Minibinder variants against flagellar FliJ

Target, the bacterial flagellar protein FliJ: MKTRYSPLVKLKKSTMDKSERQVQQKNADLNNAKKALESSYNSLDDISQPTSGNINNLLASRSLLSSQRDLIEHNKSWVSYANKQLEAAKLQFKKDMIEFEKFKYLEVQEIKKYQKELKVKETKDLDEIALMTFGKDYK

Starting minibinder, 86 residues: SIKEIIKELLDKAEKGELNLADALQRLSSLSSKTKAIILNAVILYGDAKRTGDSSEIKSYLEFLKAQGSKDEAIIDIIELIEERLQ

Computed backbone of the complex, before any changes:
Amino acid sequence: MKTRYSPLVKLKKSTMDKSERQVQQKNADLNNAKKALESSYNSLDDISQPTSGNINNLLASRSLLSSQRDLIEHNKSWVSYANKQLEAAKLQFKKDMIEFEKFKYLEVQEIKKYQKELKVKETKDLDEIALMTFGKDYK
Amino acid sequence: SIKEIIKELLDKAEKGELNLADALQRLSSLSSKTKAIILNAVILYGDAKRTGDSSEIKSYLEFLKAQGSKDEAIIDIIELIEERLQ
Repeated sequence: MKTRYSPLVKLKKSTMDKSERQVQQKNADLNNAKKALESSYNSLDDISQPTSGNINNLLASRSLLSSQRDLIEHNKSWVSYANKQLEAAKLQFKKDMIEFEKFKYLEVQEIKKYQKELKVKETKDLDEIALMTFGKDYK
Repeated sequence: SIKEIIKELLDKAEKGELNLADALQRLSSLSSKTKAIILNAVILYGDAKRTGDSSEIKSYLEFLKAQGSKDEAIIDIIELIEERLQ
């Protein structure tokens, strides 16, 4: 059943669904930043005990050692930023959900009003049929 | 130039031919922090091209821009990746 609110409910649902997908995306971004941070700590352990026998690996290991503290701090900053973005997305989703629920409630109330009006009409139609039946003599 | 090295690294990452030891050596004139940022960006760009999903690299670039670095190499890689993603 469609009401005057049904197009707006559909729009608010779409908006809410979009902001929910943004929460999911920002959560994935946070998880990826956390994995990058975890990897920078694990690389610290690997860097401190380099394998022998390959000069390019030894040079890469020394270069990574000189940058390991910086990489850890960089990834900490990324985790912090990603967390802030996730919290902002959660607030927007909450706002959009409240908007959707508000207009969904209005739609439901309009449907209930229409159903009540139909029931009143049915009662009047049945009363008219009863009056027609009672007002006629059976012969 | 550093910009040309970055272009070559992005091309290699796109092809799945990126070698981290080679990249670190070619970027040896940069600070350790700048090298880490460049390599993170190159790896994420390569992943985006491999998977067809650029959301992670775009998110990382937003983070880098929010940090407001004046480092020319960081500005260059942001520019180069954004051009390639359009």

The site is largely helical. Binder helix 2 rests against target Ala60 and Leu64, and helix 3 follows the target from Ser66 to His74. Helix 4 covers the target's aromatic His74, Trp78 and Tyr81 and its polar Asp29 and Asn32. All structures here are computed, and every statement about binding comes from a prediction for the interface, with nothing measured. Each round mutates the best design so far, called the reference.

Round 1. Isoleucine 37 to glutamate and tyrosine 60 to glutamate give a variant predicted to bind far worse than the start, which remains the reference. Binder Ile37, on helix 3, lies against target His74, while Tyr60, on helix 4, hydrogen-bonds to that histidine and contacts target Trp78. The variant cannot be placed reliably. Burying carboxylates against these rings is probably costly, though the two effects cannot be separated.

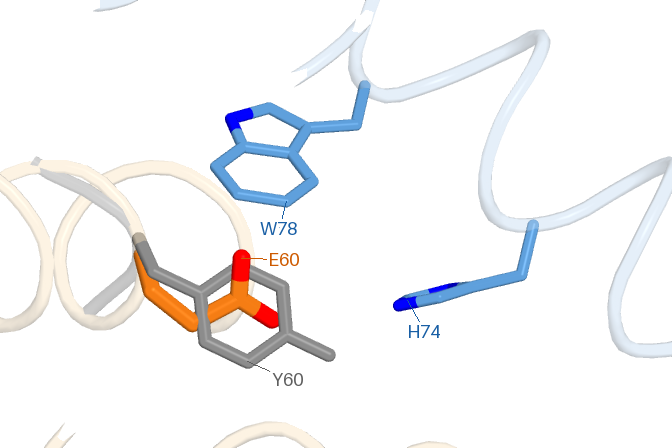
Tyrosine 60 to glutamate, laid onto the earlier pose beside target His74 and Trp78, with the old side chain gray, the new one orange and target residues blue. Only one of the repeated predictions is pictured each time, with dashes for its possible hydrogen bonds; the text goes by what most predictions agree on, which may be fewer bonds.

Round 2. Serine 59 to tyrosine, on helix 4, worsens predicted binding and is dropped. The serine hydrogen-bonds to target Asp29, and the variant has no dependable pose. Tyrosine keeps a hydroxyl, but its ring may hold it too far out for that bond.

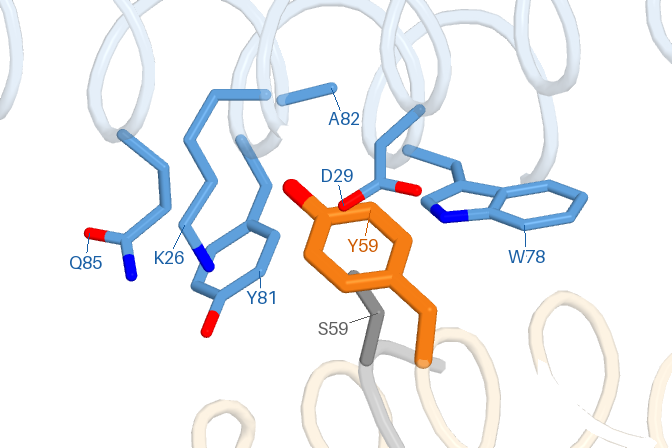
Serine 59 to tyrosine, with target residues including Asp29, Trp78 and Tyr81.

Round 3. With serine 59 to isoleucine, the design is predicted to bind far worse, and the reference stands. Isoleucine has no hydroxyl to offer target Asp29, and no convincing complex emerges. Both replacements are bulkier than serine, suggesting that this spot suits a small polar side chain.

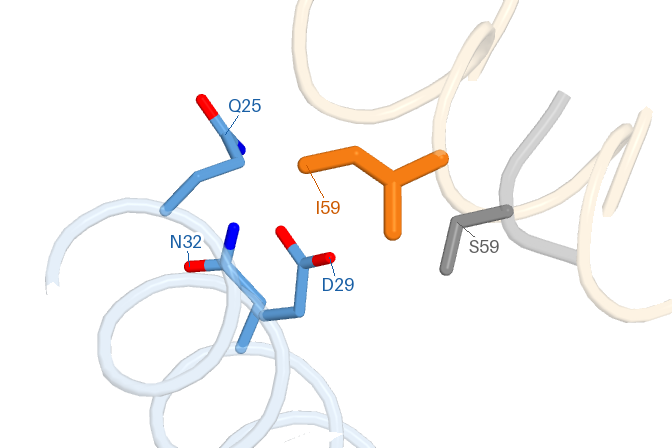
Serine 59 to isoleucine, near target Gln25, Asp29 and Asn32.

Round 4. Serine 32 to phenylalanine and tyrosine 60 to tryptophan make predicted binding far worse, so neither is kept. Binder Ser32, on helix 3, hydrogen-bonds to target Asp70 and the backbone of target Ser66, which a phenyl ring cannot do. Tryptophan may also fit poorly against target His74 and Trp78. With the variant's placement uncertain, either mutation could be responsible.

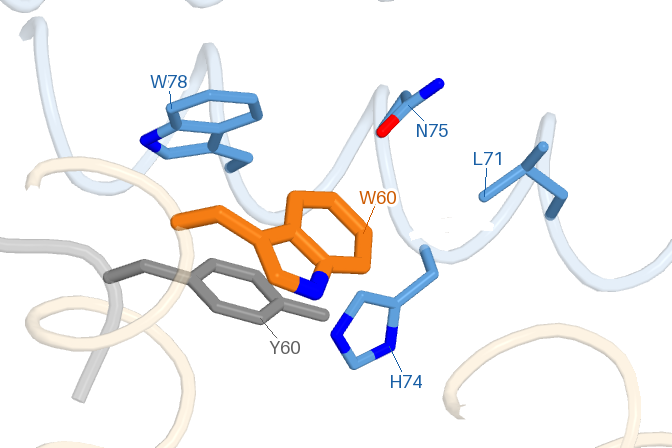
Tyrosine 60 to tryptophan, with target Leu71, His74, Asn75 and Trp78.

Round 5. Leucine 20 to arginine, on helix 2, is predicted to bind far better and becomes the reference. The leucine has no consistent target partner, whereas arginine hydrogen-bonds to target Gln68. Its length and hydrogen-bond donors probably let it engage an amide that leucine cannot use. Nearby, binder Leu24 exchanges its contact with target Ala60 for one with Ser67.

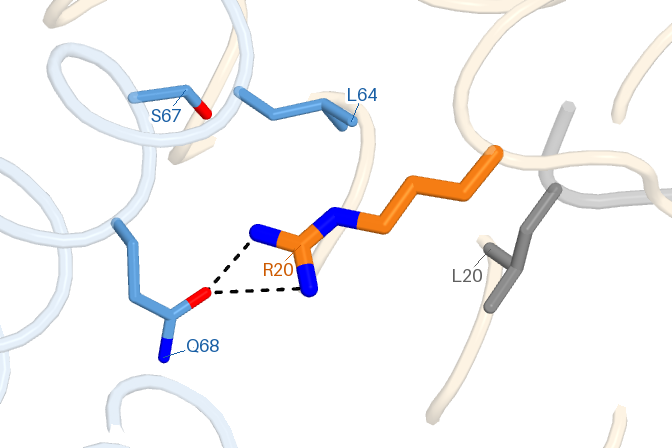
Leucine 20 to arginine, beside target Leu64, Ser67 and Gln68.

Round 6. Serine 55 to aspartate, on helix 4, leaves predicted binding about the same and is not retained. Both residues only graze target Asn32, so the added charge appears to find no useful partner.

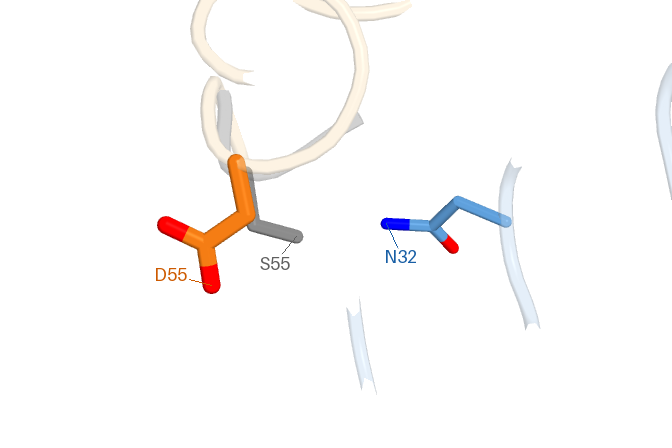
Serine 55 to aspartate, next to target Asn32.

Round 7. Glutamate 56 to leucine and glutamate 62 to lysine, both on helix 4, yield a design predicted to bind better, and both carry forward. Leu56 rests on target Asn32 as the glutamate does. Glu62 only brushes target Tyr81, but Lys62 forms a salt bridge with target Asp29. Binder Ser59 and the backbone of Ser55 gain hydrogen bonds to target Asn32, and binder Ala21 meets target Leu64, while binder Ser32 loses its bond to target Ser66. A better charge match near Asp29 is a plausible cause, but neither mutation is tested alone.

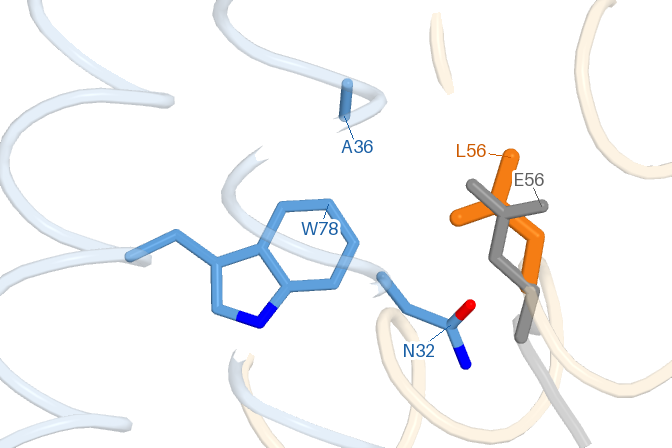
Glutamate 56 to leucine, with target Asn32, Ala36 and Trp78.

Round 8. Combining serine 59 to tyrosine with phenylalanine 63 to methionine gives far worse predicted binding, and both are discarded. In the reference, Ser59 bonds to target Asp29 and Asn32, and Phe63, one turn along helix 4, nestles against target His74, Ser77, Trp78 and Tyr81. The variant has no trustworthy pose. Losing the ring may hurt, but tyrosine 59 is already unfavorable in round 2, so methionine's share is unknown.

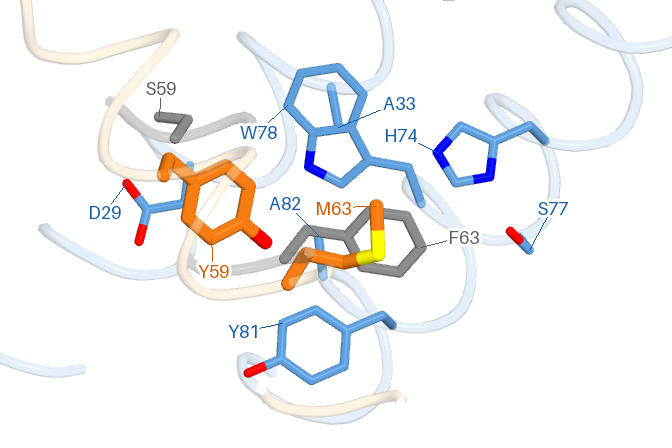
Serine 59 to tyrosine and phenylalanine 63 to methionine, with target residues including Asp29, His74, Trp78 and Tyr81.

Round 9. Asparagine 40 to glutamine, on helix 3, improves predicted binding and joins the reference. Glutamine keeps the contact with target Leu71 and adds a hydrogen bond to target Asn75. The extra methylene likely brings the same amide group within reach.

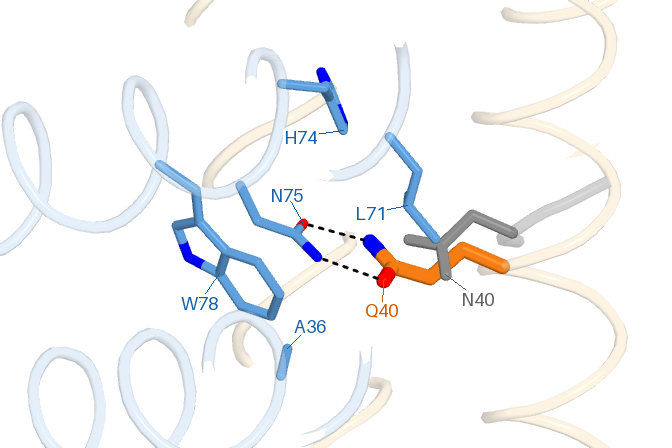
Asparagine 40 to glutamine, with target residues including Leu71 and Asn75.

Round 10. Alanine 21 to glutamate and leucine 56 to glutamine make little difference to predicted binding, and the reference holds. Position 21, on helix 2, skims target Leu64 either way. Gln56 stays against target Asn32 and adds a hydrogen bond to its backbone, while binder Leu44 gains contact with target Trp78. The new bond may merely replace one to water.

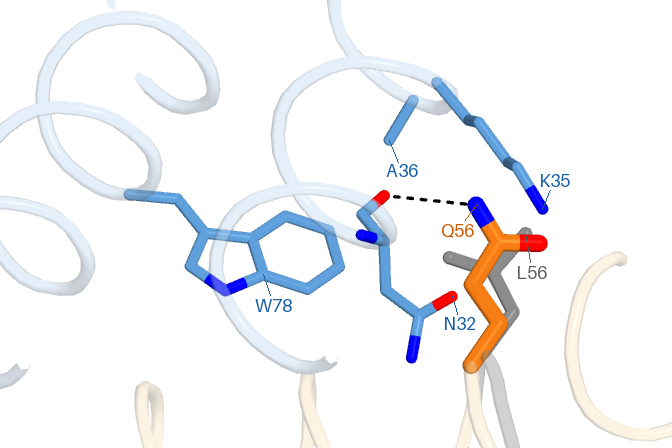
Leucine 56 to glutamine, near target Asn32, Lys35, Ala36 and Trp78.

Round 11. Leucine 64 to glutamate, on binder helix 4, is predicted to bind about as well as the reference and is set aside. Glutamate turns a marginal contact with target His74 into a hydrogen bond, but binder Tyr60 loses both its bond and its packing there. The gain and loss seem to cancel.

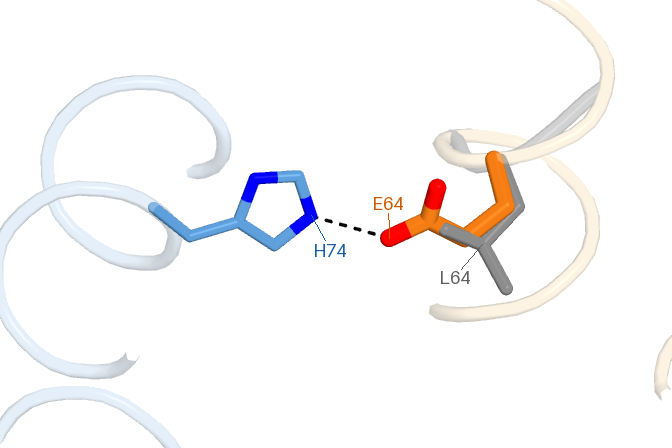
Binder leucine 64 to glutamate, beside target His74.

Round 12. Glutamine 40 to asparagine and lysine 62 to glutamate restore two starting residues, and the result is predicted to bind far worse. The bond to target Asn75 and the salt bridge to target Asp29 disappear, as do the hydrogen bonds that binder Ser55 and Ser59 make with the target. This fits rounds 7 and 9 without showing how the loss divides. The reference keeps Gln40 and Lys62.

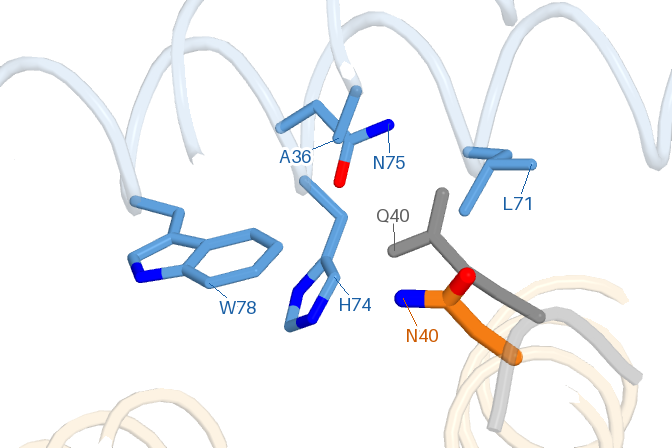
Glutamine 40 to asparagine, with target residues including Leu71 and Asn75.

Round 13. After alanine 21 to phenylalanine, predicted binding is essentially unchanged, so alanine stays. The ring reaches target Ala60 in place of a glancing contact with target Leu64. So small a partner may offer too little surface to matter.

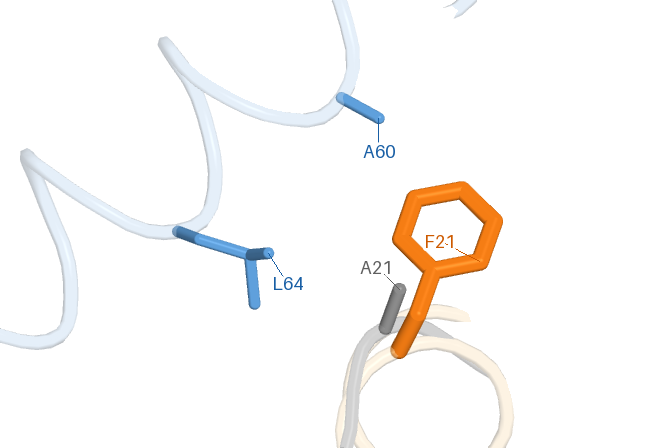
Alanine 21 to phenylalanine, near target Ala60 and Leu64.

Round 14. Tyrosine 60 to histidine comes out roughly level in predicted binding and is not adopted. Histidine no longer packs against target His74, but it still hydrogen-bonds to it and contacts target Trp78. A smaller polar ring apparently does much the same job.

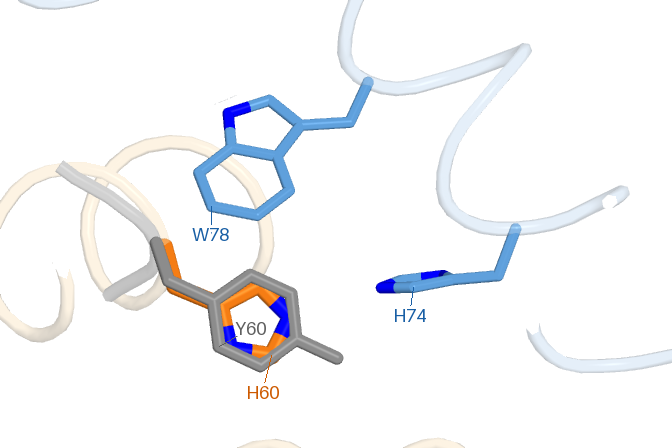
Tyrosine 60 to histidine, with target His74 and Trp78.

Round 15. A variant with isoleucine 37 to histidine and serine 55 to histidine is predicted to bind far worse and is dropped. His37 keeps the contact with target His74 and adds a hydrogen bond, whereas position 55 loses its backbone bond to target Asn32. Binder Ala36 shifts from target Leu71 to Asp70, and binder Leu44 meets target Trp78. The rings may disturb how the helices sit, although neither can be singled out.

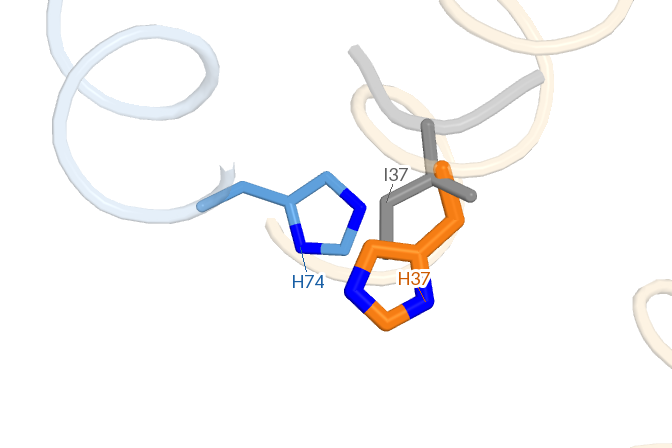
Isoleucine 37 to histidine, next to target His74.

Round 16. Lysine 62 to arginine has no clear effect on predicted binding, and lysine remains. Arginine preserves the salt bridge with target Asp29 and also touches target Gln25, while binder Ser55 adds a hydrogen bond to target Asn32. The shared positive charge seems to matter more than these additions.

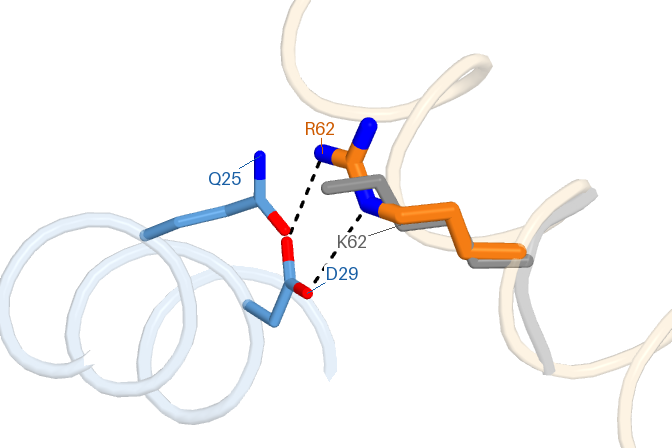
Lysine 62 to arginine, beside target Gln25 and Asp29.

Round 17. Lysine 33 to arginine, on helix 3, is predicted to bind much like the reference and is not kept. Both residues reach target Asp70 through a backbone hydrogen bond, which probably explains why the exchange matters little.

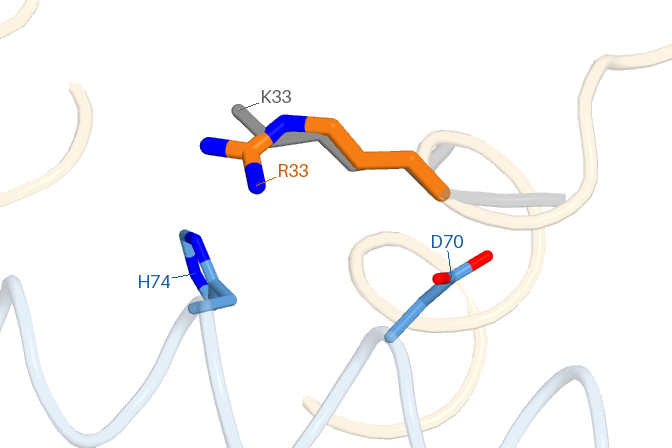
Lysine 33 to arginine, with target Asp70 and His74.

The best design overall is the reference from round 9, which is predicted to bind far better than the start and has a confidently modelled interface. It carries leucine 20 to arginine, asparagine 40 to glutamine, glutamate 56 to leucine and glutamate 62 to lysine.

Final sequence: SIKEIIKELLDKAEKGELNRADALQRLSSLSSKTKAIILQAVILYGDAKRTGDSSLIKSYLKFLKAQGSKDEAIIDIIELIEERLQ

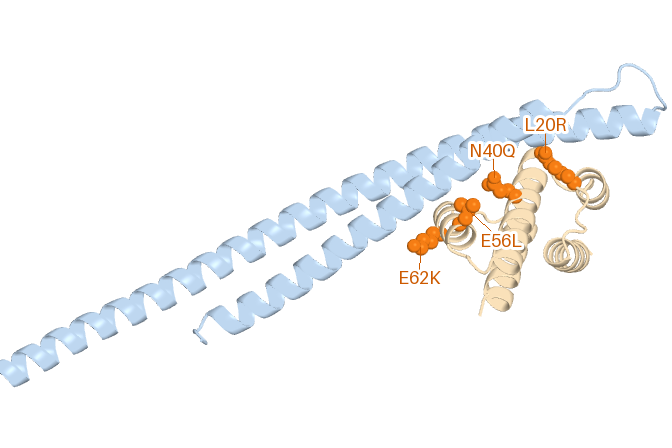
The final complex, with the target pale blue, the binder pale orange and side chains that differ from the start as orange spheres.

The predictions favor a binder that covers the target's aromatic patch and reaches the polar residues around it. Binder Ile37, Tyr60 and Phe63 together cover target His74, Trp78 and Tyr81, with histidine tolerated at 60, while binder Leu24 and Ala36 meet target Leu64 and Leu71. Long polar side chains are favored at binder positions 20 and 40: arginine for target Gln68 and glutamine for target Asn75. Facing target Asp29, the favored arrangement is a small serine at 59 and lysine or arginine at 62, with leucine or glutamine at 56 against target Asn32.

The predictions disfavor bulk at binder position 59. They also disfavor glutamates at 37 and 60, large rings at 32 and 60, and histidines at 37 and 55, each tested only as a pair. Larger side chains at 21 bring no predicted benefit, nor does a hydrogen bond that displaces an existing one.